The site to be bound on this DUF4760 domain-containing protein from Enterobacterales poses a problem of mixed chemistry. Its helices display leucines, isoleucines and tyrosines among charged and polar side chains. A binder has to cover the greasy surface while compensating any polar group that it cuts off from water.

The target sequence is: MSDSAYNIYSLAVSSLAFLLSVYTFFKSRKDIKFAQENASEALRLQHGTIELQIRTGITNARNTINNLTPILTPYLAKKQSGSLSAEESYSLDLLYKTYDSCIEDLLNQYDEACKKYIDGKVDRAMFKETYFHEIKNITSSQDLSSYYNLDATKYTSTLKVRDEWITK

The starting design, an 81-residue helical minibinder, is: DRLLRFLAFALMSDDPRVREAAYALLDRAADNGDDELVERFLRSFAASAENGDDFPEDAILFFRFFKPRYRRSRRRRRRRR

Here is the predicted structure of the unmutated complex.
């Protein structure tokens, strides 16, 4: 029986095992890096989609309010001149109620956006940079203060986000 | 008040035609001597500006010239002669 054959065989097996270990190590590092890159890209795409949905919803709500303004303006001009008929006064009241409803939709769009921020569905730093002044404006406005009364408000996510940003 | 809310949103609009409609309504109110409406608006606008609300540049310029023009007109009405 050759002890030299056993020693050569043992060295060959050990060398192969070492080469497989080296290959496995480099392949594992490459696979981990690739998986990290894919996960990061998927997160970016998800945030981008949600962020577009948020901006579109807010923009559409603002455009609806803007579209009502030229409809309301002739009635307001007549009211100021004292020439508003009873029928026109009824129409103006209905337009005011519609306008209030559009304002509530806008505030709801901001509240839904703030909920997605709280839930971690958007890039938090970019959301703050984009919406800090908008949220400050709507929650600090004296003309909108009744919507943000702490006892009765339905826009609680907006207030939570405001409070987070004020205290930090 | 619905009218003050309407004016606040109209003055912050991206559409300059919407902003101009708001300016015309305010000018008409001042011309008619509706001092209660004008003073309530001036207080609301000043409070919004102090809170750092973003207004278009032409709205800021309108407010700067409107307030002293209105105050001079109000004083003249009260002095007579």
């Amino acid at each position: 029986m050759s002890d030299s054959a056993y020693n050569i065989y043992s060295l060959a097996v050990s060398s192969l095992a070492f080469l497989l270990s080296v290959y496995t190590f480099f392949k594992s590092r490459k696979d981990i890096k690739f998986a990290q890159e894919n996960a990061s890209e998927a997160l970016r795409l998800q945030h981008g989609t949600i962020e577009l949905q948020i901006r579109t919803g807010i923009t559409n709500a603002r455009n609806t309010i803007n579209n009502l303004t030229p409809i309301l303006t002739p009635y307001l001009a007549k009211k100021q001149s004292g020439s508003l008929s009873a029928e026109e006064s009824y129409s103006l009241d209905l337009l005011y109620k519609t306008y209030d409803s559009c304002i509530e939709d806008l505030l709801n769009q901001y509240d839904e956006a703030c909920k997605k921020y709280i839930d971690g569905k958007v890039d938090r730093a970019m959301f703050k940079e984009t919406y800090f002044h908008e949220i400050k404006n709507i929650t600090s406005s004296q003309d909108l203060s009744s919507y943000y009364n702490l006892d009765a408000t339905k826009y609680t996510s907006t207030l939570k986000v405001r409070d987070e940003w004020i205290t930090k | 008040d619905r009218l003050l809310r309407f004016l606040a949103f109209a003055l912050m609009s991206d559409d300059p035609r919407v902003r101009e409609a708001a300016y015309a309504l305010l000018d008409r109110a001042a011309d008619n001597g509706d001092d209660e409406l004008v003073e309530r608006f001036l207080r609301s606008f000043a409070a919004s500006a102090e809170n750092g609300d973003d207004f278009p540049e032409d709205a800021i310029l309108f407010f700067r010239f409107f307030k002293p023009r209105y105050r001079r007109s109000r004083r003249r009405r009260r002095r007579r002669r």

All structures and binding effects here are computed, and only experiments could confirm them. Each design mutates the current lead, meaning the best design so far, and is compared with it.

## Design 1: F6Q

Binder F6, on helix 1, lies against target T69, L72, L76 and Y99. With glutamine in its place, the design ranks lower, and the starting design remains the lead. The model finds no convincing way to dock the variant. Glutamine probably cannot replace the fit of a flat, nonpolar ring against this largely hydrophobic patch.

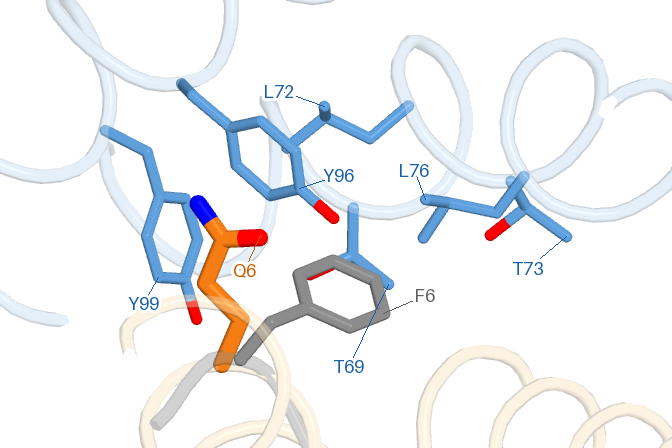
F6Q laid onto the earlier pose, with the old side chain in gray, the new one in orange, and target T69, L72, T73, L76, Y96 and Y99 in blue. Dashes in these pictures mark polar contacts in a single prediction; some don't hold up in repeat predictions, and the text doesn't count them.

## Design 2: V18L and D54Y

Binder V18, on helix 2, touches target T69, while the binder's loop residue D54 has no consistent partner. Changing them to leucine and tyrosine weakens the modelled interaction, and neither mutation is kept. No reliable pose emerges, so the cost could come from extra bulk near T69, an altered loop, or both.

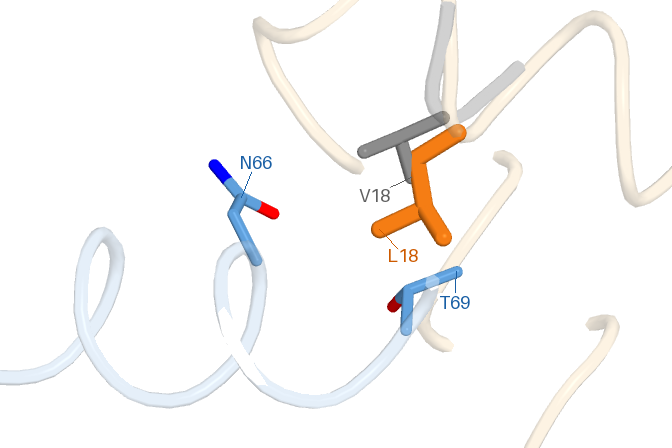
V18L laid onto the earlier pose, beside target N66 and T69.

## Design 3: S44M

On binder helix 3, S44 hydrogen bonds to target D143. Methionine here leaves the ranking about the same and is not adopted. It rests against D143 without the hydrogen bond, and binder D53 loses contact with target N137. The added surface may roughly offset these losses.

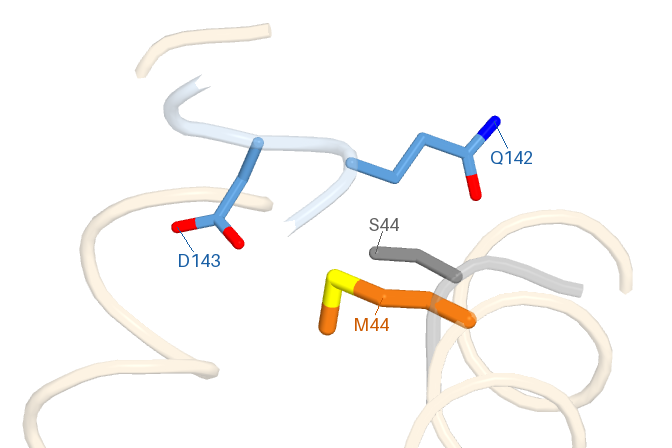
S44M beside target Q142 and D143.

## Design 4: S13N

Binder S13, in the loop after helix 1, hydrogen bonds to target N66. The asparagine variant is about as likely to bind, by the model, so serine stays. N13 bonds to the backbone of N66, and new contacts appear with target P70, T73 and D143, while links to L144, Q80 and K136 drop out. The interface seems to be rearranged for no net gain.

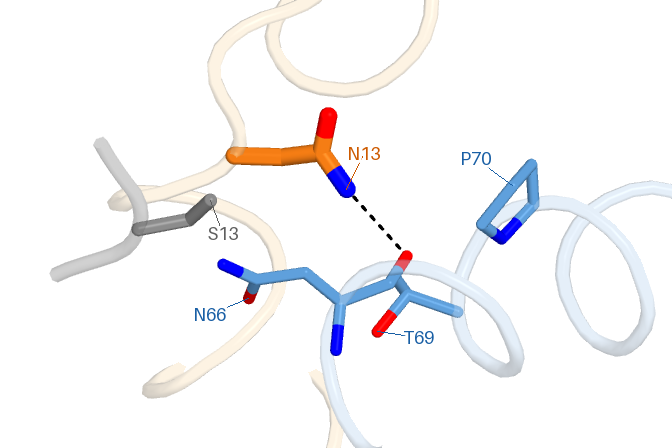
S13N with target N66, T69 and P70.

## Design 5: L3Q and F9W

Both mutations fall on binder helix 1, where L3 touches target L76 and F9 sits among target I65, I103, L106 and L144. The pair is expected to give a weaker binder and is set aside. Its placement on the target is uncertain. Tryptophan may be too large for the pocket, but glutamine also removes a hydrophobic side chain, and the two effects cannot be separated.

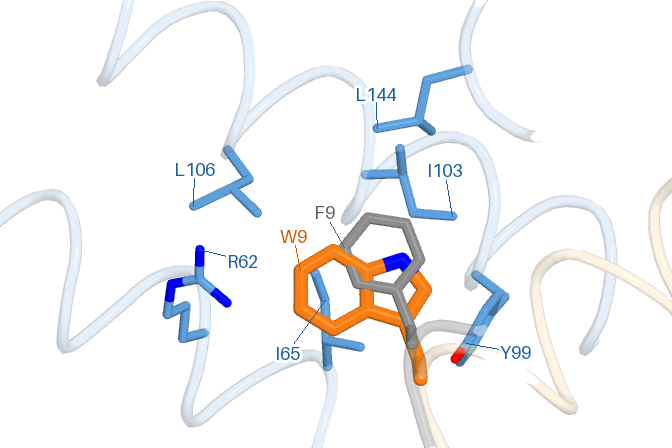
F9W among target R62, I65, Y99, I103, L106 and L144.

## Design 6: F9D

Here binder F9 alone changes, putting aspartate where the ring meets the target's isoleucines and leucines. This design is inferior by the score, and F9 stays. The model cannot settle on a bound arrangement. A likely reason is that aspartate fills little of the pocket, and its charge would have to shed water with nothing to pair with.

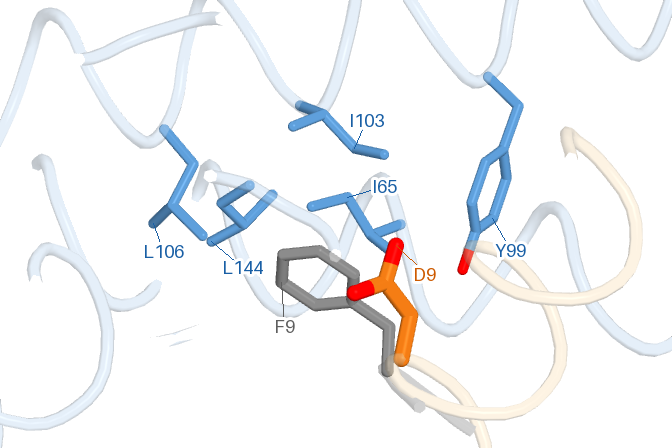
F9D laid onto the earlier pose, among target I65, Y99, I103, L106 and L144.

## Design 7: R28L

Binder R28, on helix 2, leans on target Q80. With leucine there, the design ranks higher and becomes the current lead. L28 touches target A77 as well as Q80, and Q80 exchanges a hydrogen bond with the backbone of binder L25 for one with binder D34. A compact nonpolar side chain plausibly suits the alanine methyl group better than a long, charged one that had no salt bridge to the target.

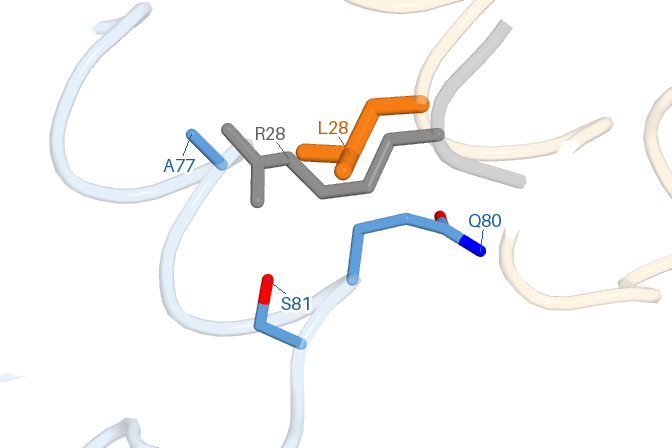
R28L beside target A77, Q80 and S81.

## Design 8: L3E

Glutamate replaces binder L3, which contacts target L76. The modelled interaction is essentially unchanged, and the R28L design remains the lead. E3 gives up L76 and forms a salt bridge with target K79, while binder A8 comes against target D143. Water competes for exposed charges, so the new ion pair may be worth only as much as the hydrophobic contact it replaces.

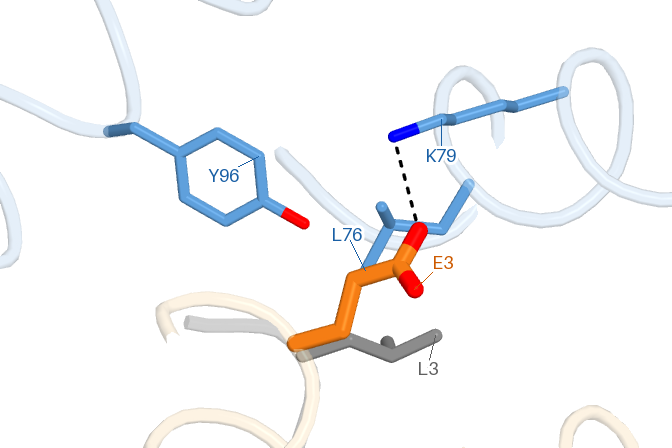
L3E with target L76, K79 and Y96.

## Design 9: F9Q

Binder F9, in its pocket of target I65, I103, L106 and L144, now becomes glutamine. By the model, the result is far less likely to bind, and it is discarded. No dependable pose is found. Since glutamine is neutral, charge alone cannot account for the trouble at this position: the pocket appears to need a well-fitting hydrophobic side chain.

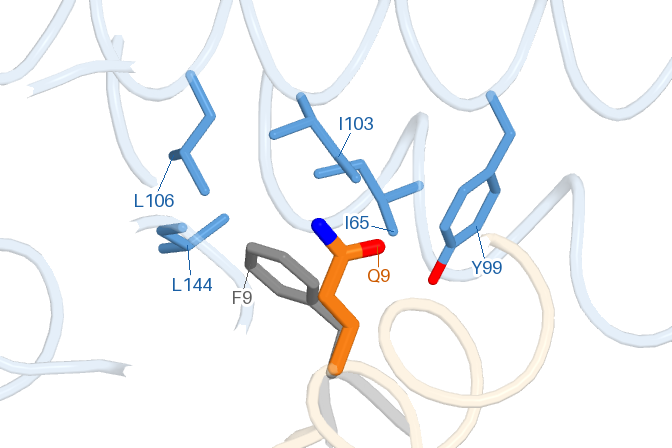
F9Q laid onto the earlier pose, surrounded by target I65, Y99, I103, L106 and L144.

## Design 10: R43A

Binder R43, on helix 3, makes no lasting contact with the target. Trimming it to alanine gives a similar rank, and the lead is unchanged. A43 has no partner either, although binder R5 shifts a contact from target D143 to Y147. Position 43 probably lies too far from the target to matter much.

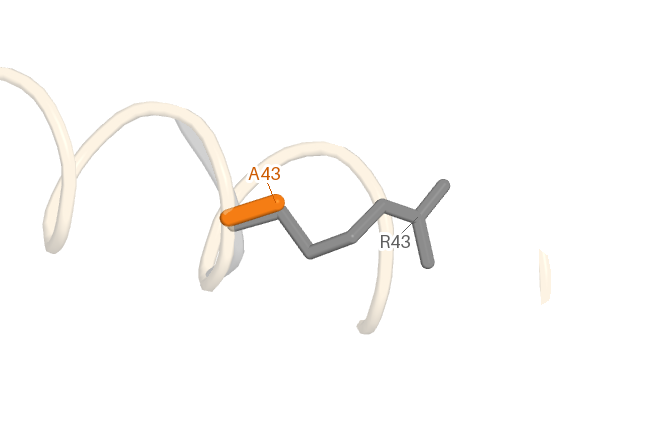
R43A, with no target residue close enough to be drawn.

## Design 11: A29L

Leucine replaces binder A29, a helix 2 residue that touches target Q80. The modelled interaction gets much weaker, so alanine is retained. There is no trustworthy pose from which to read new contacts. One possibility is that the space fits only a small side chain, and leucine either pushes the target away or disturbs the binder's own helices.

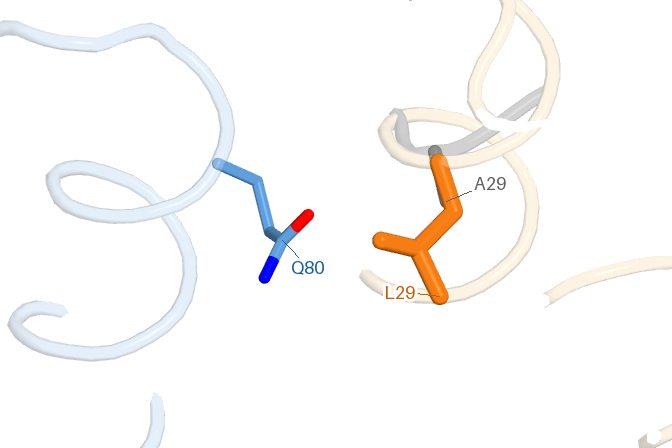
A29L next to target Q80.

## Design 12: L3E and A21S

Binder L3, against target L76, becomes glutamate, and binder A21, against target T73 from helix 2, becomes serine. The combination is superior by the score, and both mutations join R28L in the current lead. E3 pairs with target K79, S21 still touches T73, and binder D34 adds contact with target Q80.

Because L3E alone made little difference to the same lead, the gain appears to need A21S, by itself or together with E3. The contacts do not show why, as serine makes no new hydrogen bond to the target.

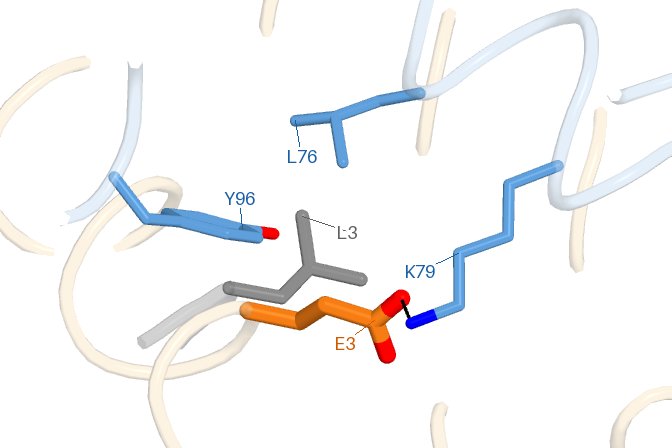
L3E, one mutation of the pair, near target L76, K79 and Y96.

## Design 13: F6W and D14L

Tryptophan replaces binder F6 against target T69, L72, L76 and Y99, and leucine replaces binder D14, a loop residue hydrogen bonded to target N66. The design ranks far lower and is dropped.

W6 keeps the old neighbours, adds T73 and bonds to the backbone of T69. However, L14 has no steady partner, binder S13 and V18 both lose N66, and binder L25 loses T73. The larger ring may wedge the helices apart, or the loop may depend on its aspartate. Either mutation could be responsible.

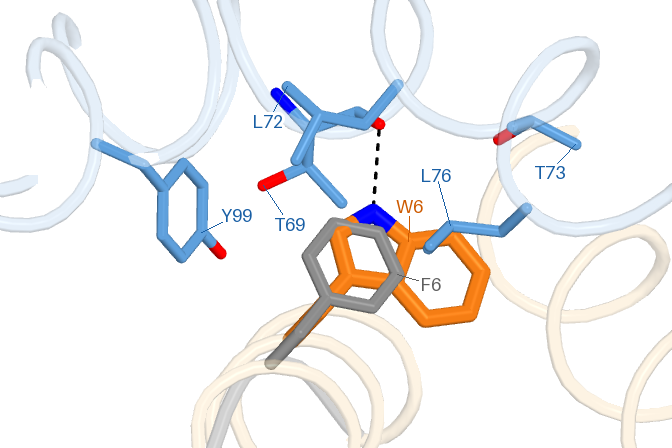
F6W against target T69, L72, T73, L76 and Y99.

## Design 14: F6Y

This mutation adds only a hydroxyl to binder F6, in the same patch of target T69, L72, L76 and Y99. A weaker binder is expected, and phenylalanine stays. Y6 hydrogen bonds to target T73 but no longer reaches Y99. Binder R5 gains target S146 and Y147, while binder V18 loses N66 and binder L25 loses T73 and A77. Accommodating the hydroxyl seems to unseat helix 2, a reminder that a new hydrogen bond can cost more than it returns.

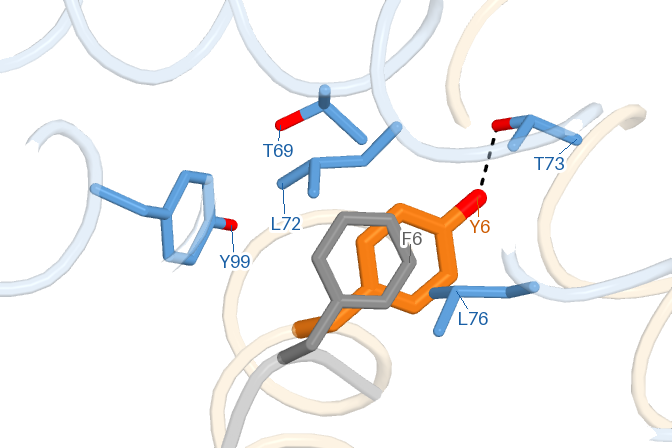
F6Y with target T69, L72, T73, L76 and Y99.

## Design 15: D53M

Binder D53, in the loop after helix 3, touches target N137 and hydrogen bonds to target S140. With methionine, the modelled interaction gets much stronger, and this design becomes the current lead.

M53 lies along target N137 and S141. Binder E3, F9 and A47 gain contacts with target L76, Y99 and Q142, respectively. Some links go, including the salt bridge from binder R2 to target D100 and the bond from binder R5 to the backbone of target D143. Flexible, uncharged methionine probably covers this surface without the cost of stripping water from a carboxylate, and may let the whole binder settle differently.

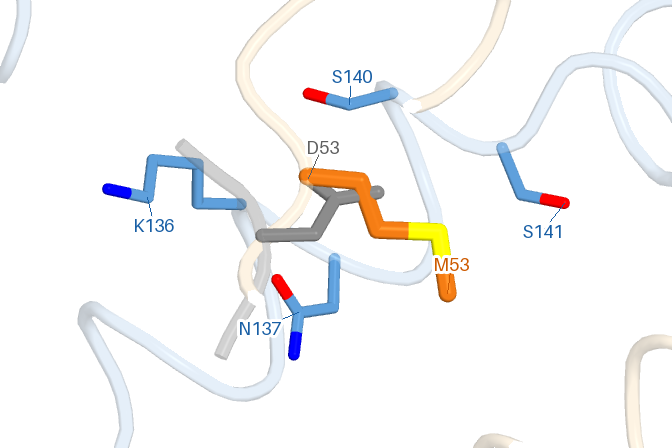
D53M beside target K136, N137, S140 and S141.

## Design 16: A8N and F63H

Binder A8, touching target D143 from helix 1, becomes asparagine, and binder F63, on helix 4 with no regular target contact, becomes histidine. The design is about level with the lead by the score, and neither mutation is carried forward. N8 hydrogen bonds to D143, H63 remains unengaged, and binder R2 regains its salt bridge with target D100. These polar links may do little more than replace bonds to water.

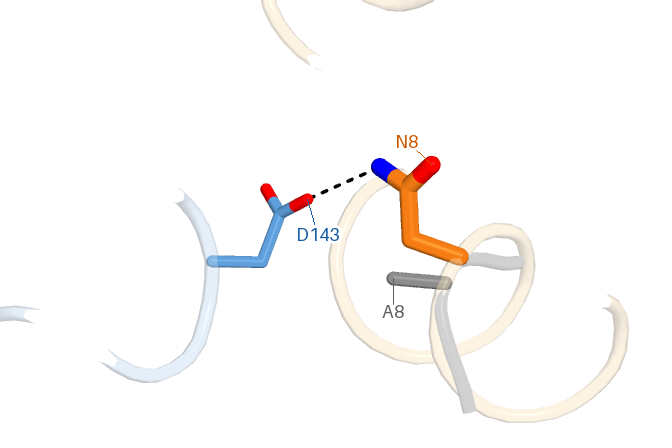
A8N next to target D143.

## Design 17: L25M and L37M

Methionine replaces two binder leucines: L25 on helix 2, which covers target T73, L76 and A77, and L37 on helix 3, which only grazes target Q80. The ranking hardly moves, and the leucines are kept. Both methionines reproduce the old contacts, and binder F6 adds target Y96. These positions appear to tolerate another hydrophobic side chain of similar size.

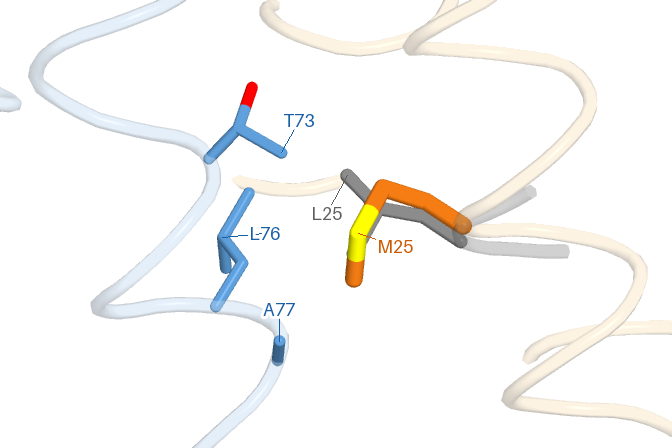
L25M against target T73, L76 and A77.

## What this target wants from a binder

The best design overall is design 15, which carries L3E, A21S, R28L and D53M. It ranks far higher than the start, and its interface is predicted with confidence.

Its sequence is: DRELRFLAFALMSDDPRVRESAYALLDLAADNGDDELVERFLRSFAASAENGMDFPEDAILFFRFFKPRYRRSRRRRRRRR

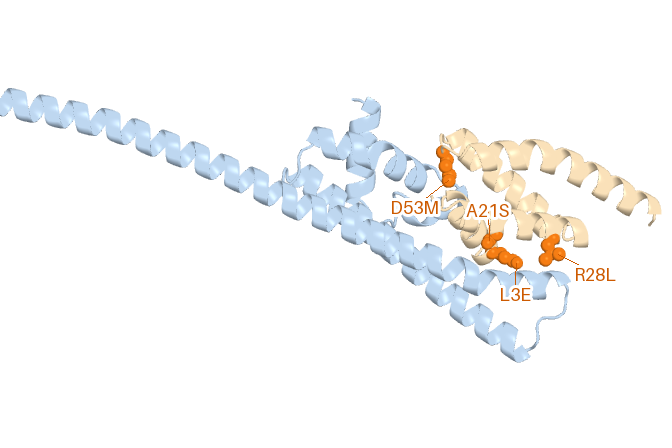
The whole final complex, with the target in pale blue, the binder in pale orange, and the side chains that differ from the start as orange spheres.

The predictions favor a hydrophobic centre built on two phenylalanines of binder helix 1: F6 against target L72, L76 and Y99, and F9 in the pocket of target I65, I103, L106 and L144. On binder helix 2, they favor leucine or methionine at 25, leucine at 28 and a small alanine at 29. The largest predicted gain comes from methionine in place of aspartate at binder position 53, beside target N137 and S141.

Polar contacts surround this centre. Binder R2, E3, R5 and D54 pair with target D93, K79, D100 and K136, respectively, and binder S13 bonds to target N66. Serine at binder position 21 is favored in the company of E3, although adding a salt bridge or hydrogen bond is not in itself enough to raise the ranking.

The predictions argue against polar replacements for either phenylalanine, even tyrosine at 6, and against bulk at 29. Tryptophan at 6 or 9 and the loss of binder D14 also call for caution, though each was tried only alongside another mutation.